# Fitting a minibinder to the loops of a bacterial deaminase

The surface this binder covers is mostly loop: a proline-rich stretch near the start of the target chain, a pair of arginines farther along, and the C-terminal tail. The target is diaminohydroxyphosphoribosylaminopyrimidine deaminase from Gammaproteobacteria, and the 86-residue minibinder meets it mainly with beta strands.

Target sequence: MSEKYMLRALEISKNALPRCIPNPPVGCVLVKNGEVVAEGFTQSIGGNHAEVQALESYSASKEGVTAYVTLEPCSFVGRTPACANTLVESGVRHVVVAMLDPDTRNSGKGIEILRQAGVSVQVGLCAEQVSAFLEPYLGQS

Starting binder: MVRVIKVYFDAEDYEDPDKGKILVLLKIAYALYEDDELIFVVYLNRELEGDDLEELYERGMKLVEKVAEELRKKYPDIEVEIEDVR

A model of the two together, with the target as the first chain:
Amino acid sequence: MSEKYMLRALEISKNALPRCIPNPPVGCVLVKNGEVVAEGFTQSIGGNHAEVQALESYSASKEGVTAYVTLEPCSFVGRTPACANTLVESGVRHVVVAMLDPDTRNSGKGIEILRQAGVSVQVGLCAEQVSAFLEPYLGQS
Amino acid sequence: MVRVIKVYFDAEDYEDPDKGKILVLLKIAYALYEDDELIFVVYLNRELEGDDLEELYERGMKLVEKVAEELRKKYPDIEVEIEDVR
Repeated sequence: MSEKYMLRALEISKNALPRCIPNPPVGCVLVKNGEVVAEGFTQSIGGNHAEVQALESYSASKEGVTAYVTLEPCSFVGRTPACANTLVESGVRHVVVAMLDPDTRNSGKGIEILRQAGVSVQVGLCAEQVSAFLEPYLGQS
Repeated sequence: MVRVIKVYFDAEDYEDPDKGKILVLLKIAYALYEDDELIFVVYLNRELEGDDLEELYERGMKLVEKVAEELRKKYPDIEVEIEDVR
């Protein structure tokens, strides 16, 4: 799998600031046949997550699409459906995640939702580069 | 030059399946803007646990107000605004 797509997801995620505050700046790219066909990044509060923005901008069949996302998709239902469930329902069959969500409430659970639904999931691509940017935005006590 | 500190507050709650308690994730951040340009941001997160959702949210709001009060003391010449985005 190509690191260039995850690094592109990382680069576009920087566009989420400052409007995403207090949510983390996350990026997502959809790739089909070696081409980026959609991109998304965390929107303002009340707006789309990166994955949802990317999925909504690509109206064609998700068959053969791989989603590259900088942070593990969320597993809990808050004001919006969980992003992991949205990815499952979209028809995407391949997901690559740079880093797990360090929040113990979510960590690994988004991956589990995807895998239990039969989605192929790779974790750790570009993890060091993504975490170097993203960690300050994941909160601390 | 116009300087503003915004203290963002969002919250999500759910039941902890292991304990039957309510958990509230407080998403708190504060950011300094100069002429609408982000200069810096600090992310704070807190987790509250209890039996009464309303009480947990009241505790959360008091913490946010304390953060804003401390920022006003530290930066007396800068307007501090709470941005409740729940």

Every structure and outcome here comes from computer prediction, and none is measured. Each variant makes one or more swaps in the template, the best binder so far, and is compared with it.

## 1. E12D, Y14R and A29M

Binder E12 grazes target F76 and R79, binder Y14 grazes target R105, and binder A29 rests on target P22. What happens with a shorter acid, an arginine and a methionine in their places?

Prediction: The variant underperforms badly in silico. It has no reliable pose, and the three swaps cannot be judged separately from this result.

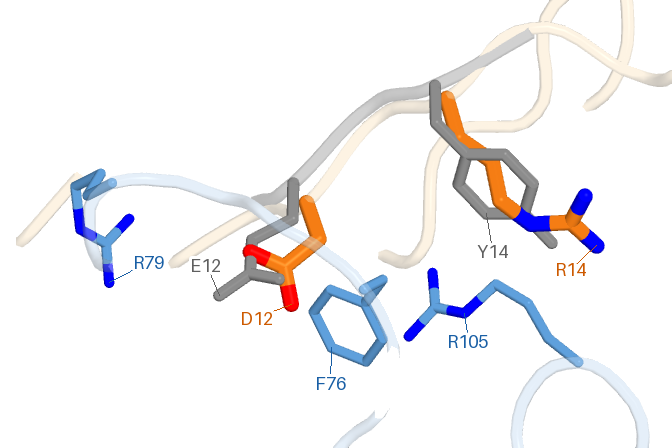
E12D and Y14R on the template's pose near target F76, R79 and R105, with old side chains gray, new ones orange and target residues blue. In every panel, a dashed line is a polar contact in that particular model; a bond that most other predictions lack is treated as absent in the text.

## 2. Y43M and R46Y

Binder Y43 lies against target P22, N23 and Y137 and hydrogen-bonds to the N23 backbone, while binder R46 only brushes target S141. How do methionine and tyrosine compare?

Prediction: The modelled interaction gets weaker. M43 touches target P22, Y137, L138 and G139 but leaves N23, and Y46 finds no steady partner. Binder K27 and A29 also come off target P22, and binder N45 off target G139. Methionine cannot replace the tyrosine hydroxyl, which may explain part of the loss.

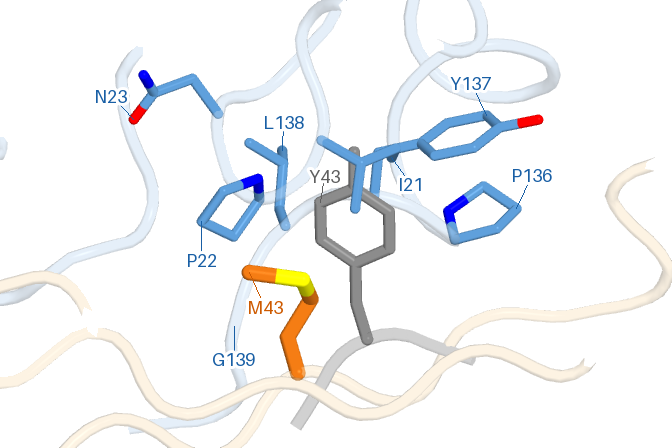
Y43M among target P22, N23, Y137, L138 and G139.

## 3. V41P and R46I

Binder V41 sits in the third strand against target I21 and Y137, and R46 lightly touches target S141. What do proline and isoleucine do here?

Prediction: This is a far poorer predicted binder, with no dependable pose. Proline lacks the backbone NH used in strand pairing and may disturb the sheet, though R46I could contribute.

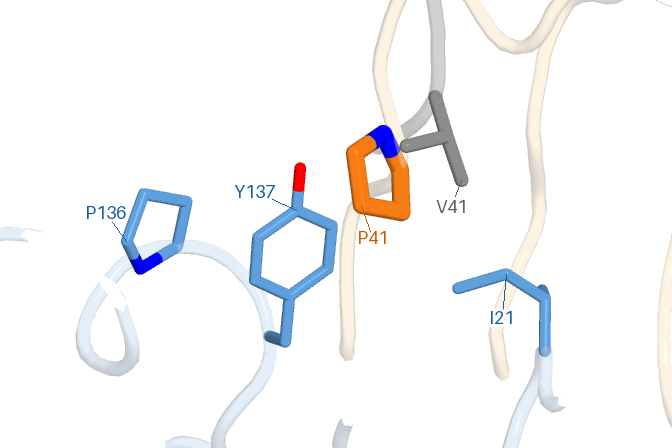
V41P beside target I21, P136 and Y137.

## 4. A29M

Binder A29 puts its methyl group against target P22. How does methionine fare as the only swap?

Prediction: It is expected to reduce affinity sharply, and no convincing pose emerges. The likely reason is too little room between strand and target loop. This swap alone could account for variant 1.

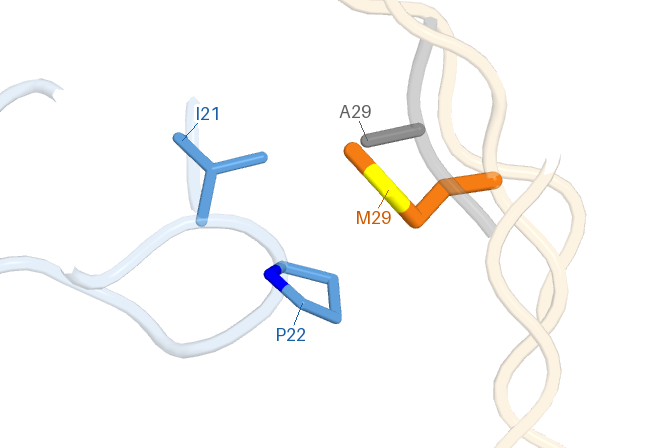
A29M next to target I21 and P22.

## 5. D10Q, L38K and R86N

Binder D10 forms a salt bridge with target R79, which binder R86 just reaches. Binder L38 covers target P18 and I21. What follows when all three change charge?

Prediction: The modelled interaction gets much weaker, and the binder cannot be placed with confidence. Removing a salt bridge and bringing lysine to a nonpolar patch are both plausible causes.

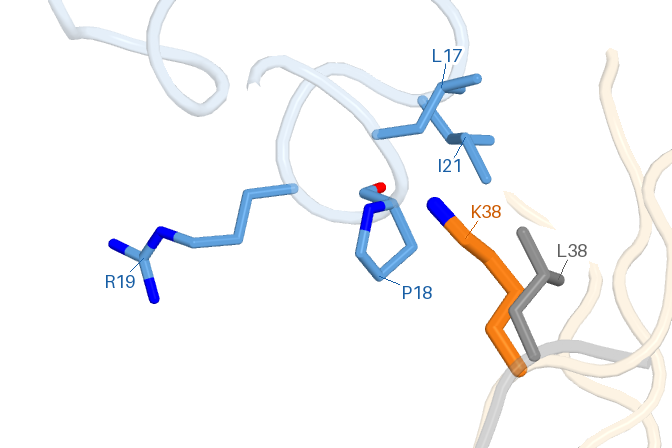
L38K on the template's pose, near target L17, P18, R19 and I21.

## 6. L25Y

Binder L25 leans on target R105. How does an aromatic ring compare?

Prediction: The variant outperforms in silico and becomes the template. Y25 keeps the contact with target R105, and binder E12 gains a salt bridge to the same arginine. A flat ring suits arginine's flat, charged end and may hold it within reach of the glutamate.

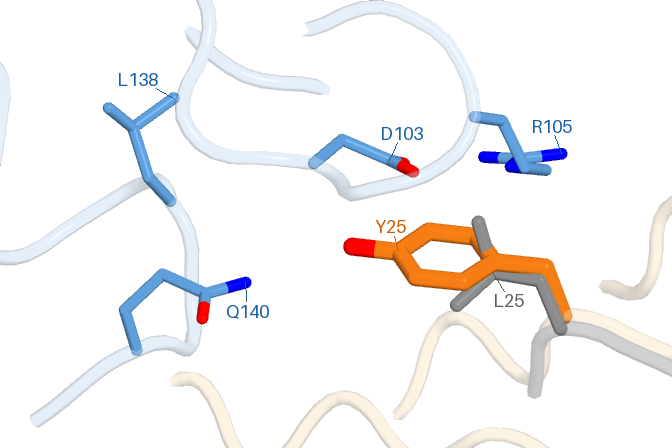
L25Y with target D103, R105, L138 and Q140.

## 7. L38F and V41A

Binder L38 contacts target P18 and I21, and binder V41 contacts target I21 and Y137. What if the first grows while the second shrinks?

Prediction: The pair is expected to enhance affinity, and both swaps are carried forward. F38 extends the contact to target L17, A41 only skims its neighbours, and binder Y43 now meets target I21. The ring may cover more nonpolar surface while alanine lets the sheet settle, but neither is tested alone.

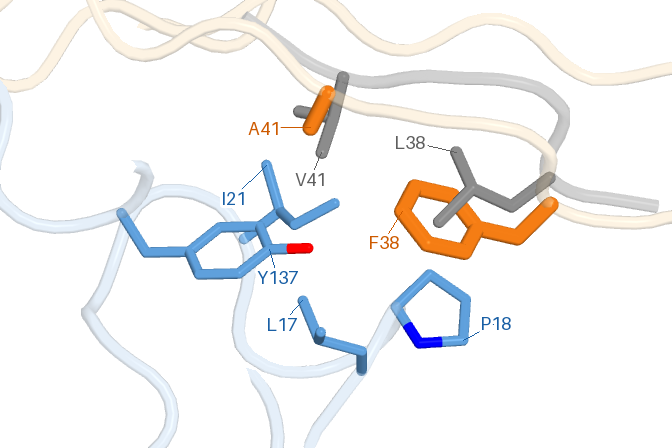
L38F and V41A facing target L17, P18, I21 and Y137.

## 8. E12L and A29V

Binder E12 now pairs with target R105, and A29 still rests on target P22. What do two larger hydrophobic side chains than alanine, leucine and valine, bring?

Prediction: The result is a poorer predicted binder. L12 trades the salt bridge for contact with target F76. V29 touches target I21 and P22, while binder Y8 loses P22. New hydrogen bonds to the target Q140 backbone apparently do not make up for the missing charge pair, crowding at position 29, or both.

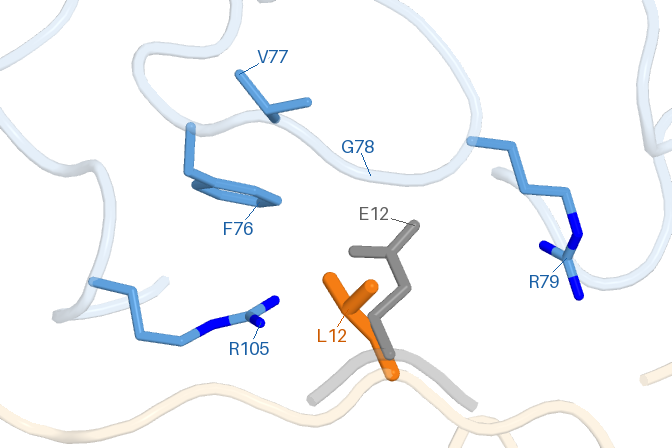
E12L near target F76, G78, R79 and R105.

## 9. A29G, V42R and E83V

Binder A29 contacts target P22, whereas V42 and E83 have no steady partner on the target. What changes with glycine, arginine and valine?

Prediction: The modelled interaction gets stronger, and all three swaps enter the template. R42 forms a salt bridge with target E135, lies against P136 and S141, and hydrogen-bonds to S141. The backbones of binder Y43 and N45 gain hydrogen bonds to the target's tail.

G29 only grazes target I21 and P22, and V83 stays out of contact. Binder Y8 loses target P22, and binder F38 loses target I21. Arginine probably secures the tail while glycine allows a close approach, though the credit cannot be divided.

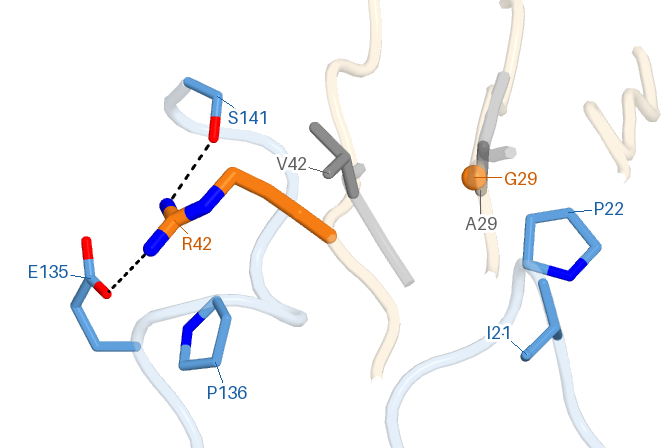
V42R and A29G with target I21, P22, E135, P136 and S141.

## 10. Y8I, E12L and Y14Q

Binder Y8 sits on target I21, E12 pairs with target R105, and Y14 brushes that arginine. How does the first strand respond to three swaps?

Prediction: The variant falls far below the template in silico. I8 touches target I21, P22 and I45, L12 meets target F76 and G78, and Q14 skims target F76 and V77. The R105 salt bridge is gone, as is binder R42's bridge to target E135. The added nonpolar contact seems a poor exchange for those charge pairs.

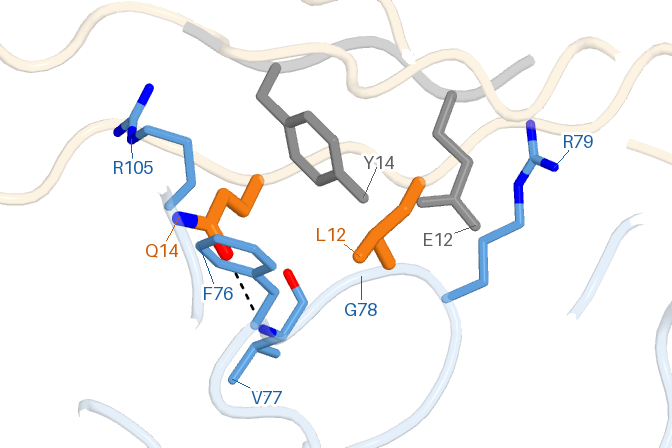
E12L and Y14Q near target F76, V77, G78, R79 and R105.

## 11. I28L, G29A and R42V

Binder I28 grazes target P22, G29 grazes target I21 and P22, and R42 engages target E135, P136 and S141. What if 28 becomes leucine and the other two revert?

Prediction: These swaps are expected to reduce affinity. A29 regains target P22, but L28 and V42 have no steady contacts, and the tail hydrogen bonds gained in variant 9 disappear. This supports a role for G29, R42 or both, although I28L clouds the comparison.

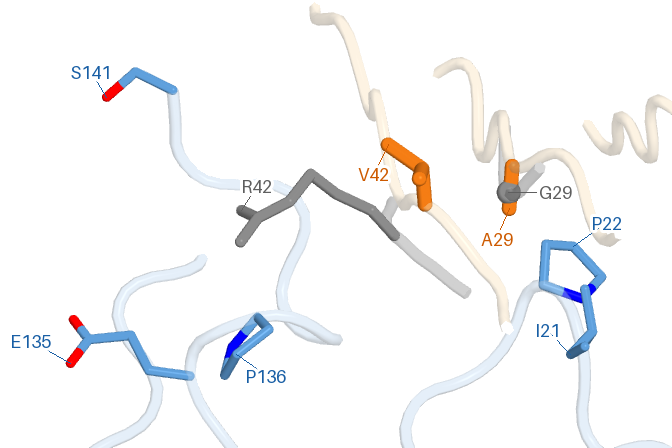
R42V and G29A with target I21, P22, E135, P136 and S141.

## 12. Y25E, K27I and I28F

Binder Y25 lies on target R105. Binder K27 contacts target P22 and hydrogen-bonds to N23, while I28 just reaches P22. What comes of rewriting this part of the second strand?

Prediction: The variant is a much poorer predicted binder, and its pose shifts. E25 only brushes target F76, G78 and R79, I27 moves to target I45, and F28 still grazes P22. Binder E12 switches from target R105 to R79. The original ring and lysine may help keep the sheet aligned.

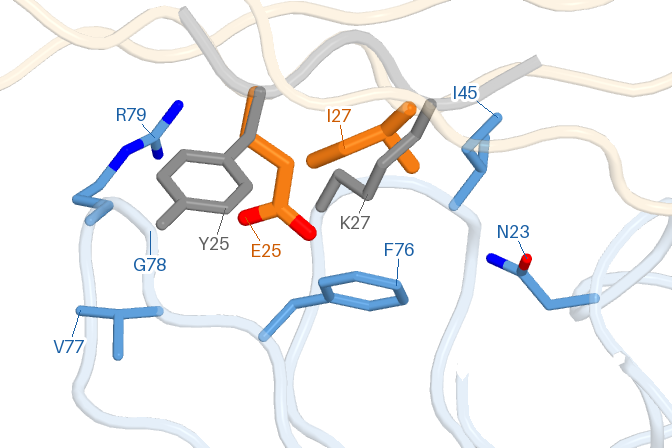
Y25E and K27I near target N23, I45, F76 and R79, with the template overlaid on the variant's pose.

## 13. L63I

Binder L63 belongs to the helix and has no steady target contact. Does its isomer make a difference?

Prediction: The two designs perform about equally in silico, so the template stays. I63 also makes no contact. Binder R46 loses its hydrogen bond to the target S141 backbone, which this distant swap does not readily explain.

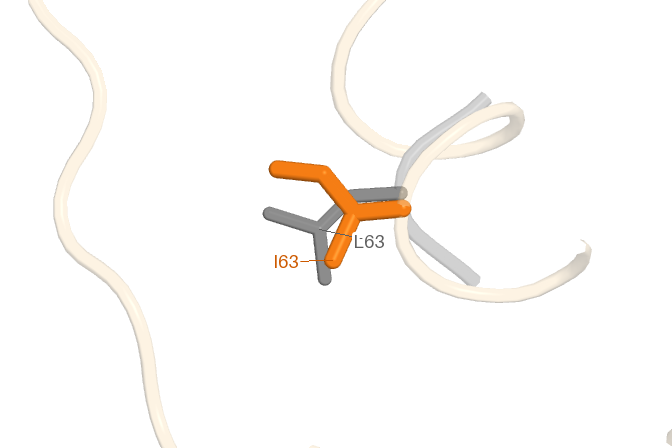
L63I, with no target residue close enough to draw.

## 14. A31E

Binder A31 lightly touches target I21. How does glutamate fare there?

Prediction: The modelled interaction weakens greatly, leaving no trustworthy pose. A larger, charged side chain probably has neither room nor a partner beside this nonpolar loop.

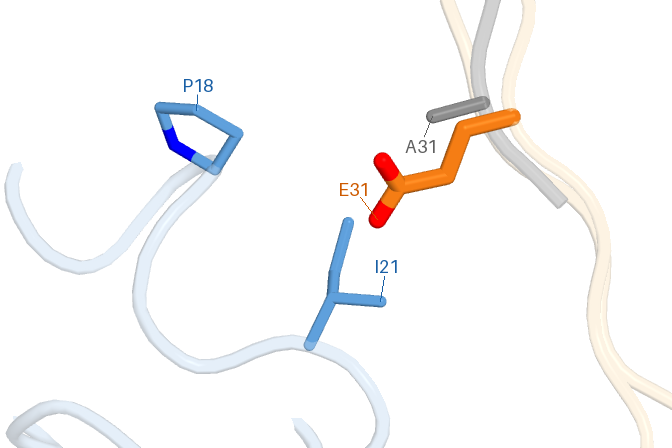
A31E next to target P18 and I21.

## 15. E54R

Binder E54, on the helix, has no steady partner on the target. What does reversing its charge do?

Prediction: Expected affinity is essentially unchanged, and the swap is not kept. R54 makes no steady contact either, so the charge is probably too remote to matter.

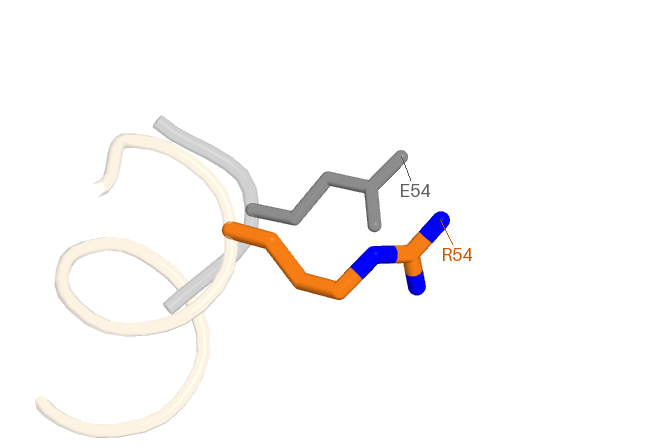
E54R, with no target residue in drawing range.

## 16. A31P, Y33H and F38L

Binder A31 grazes target I21, Y33 rests on target P18, and F38 covers target L17 and P18. How do proline, histidine and leucine compare?

Prediction: The variant underperforms by a wide margin in silico and finds no reliable pose. Earlier templates dock with L38, so suspicion falls more on proline in the strand or the smaller, more polar ring at 33.

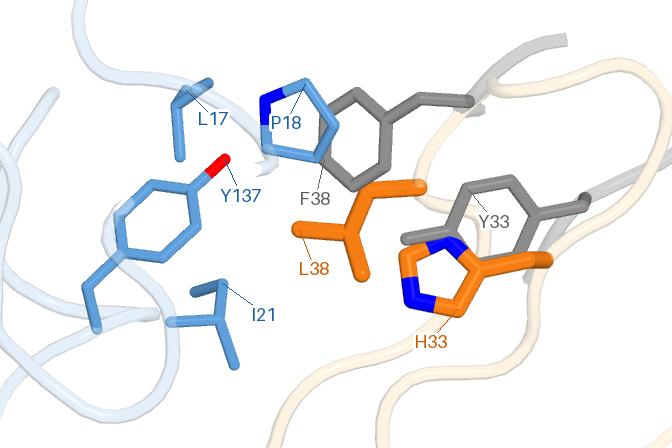
F38L and Y33H facing target L17, P18, I21 and Y137.

## 17. F40E

Binder F40 lies in the third strand without steady target contact. What happens when it becomes an acid?

Prediction: The variant is a comparable predicted binder, and the template stands. E40 also stays off the target, which probably explains the tolerance. Binder R46 again loses its hydrogen bond to target S141 without evident cost.

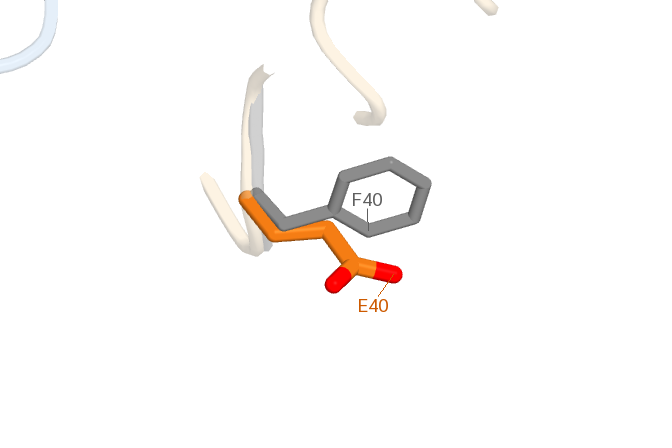
F40E, with no target residue near enough to show.

## 18. D10W, Y25L and F38R

Binder D10 touches target P22 and pairs with R79. Binder Y25 lies on target R105, and F38 on target L17 and P18. What do tryptophan, leucine and arginine make of these sites?

Prediction: Affinity is expected to drop steeply, and no credible pose remains. As in variant 5, the acid at 10 goes and a positive charge arrives at 38, so those effects remain entangled. Y25L also undoes an earlier gain.

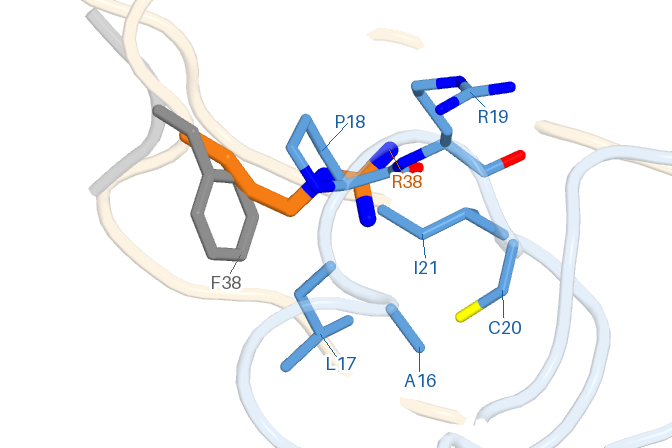
F38R on the template's pose, near target L17, P18, R19 and I21.

## What this target wants from a binder

The best design is variant 9, carrying L25Y, A29G, L38F, V41A, V42R and E83V. It is a far better predicted binder than the start, with a confidently modelled interface.

Final binder: MVRVIKVYFDAEDYEDPDKGKILVYLKIGYALYEDDEFIFARYLNRELEGDDLEELYERGMKLVEKVAEELRKKYPDIEVEIVDVR

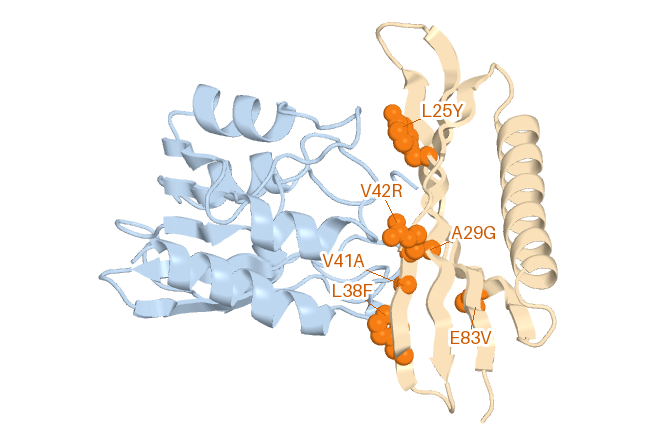
The final complex, with the target pale blue, the binder pale orange and side chains that differ from the start as orange spheres.

Around target L17, P18, I21 and P22, the predictions favor aromatic side chains at binder positions 8, 33, 38 and 43, with small residues at 29, 31 and 41. Binder K27 and Y43 add hydrogen bonds to target N23.

Beyond that patch, they favor matched charges: binder D10 for target R79, E12 for target R105, and R42 for target E135, with binder Y43 and N45 bonding to the tail's backbone. Tyrosine at 25, against target R105, is the only gain traced to a single swap.

The clearest things to avoid are methionine at 29 and glutamate at 31. Strand prolines, positive charge at 38 and loss of the acids at 10 or 12 also accompany weaker predicted binding, though always alongside other swaps. The swaps tried at 40, 54 and 63, which stay off the target, make little predicted difference.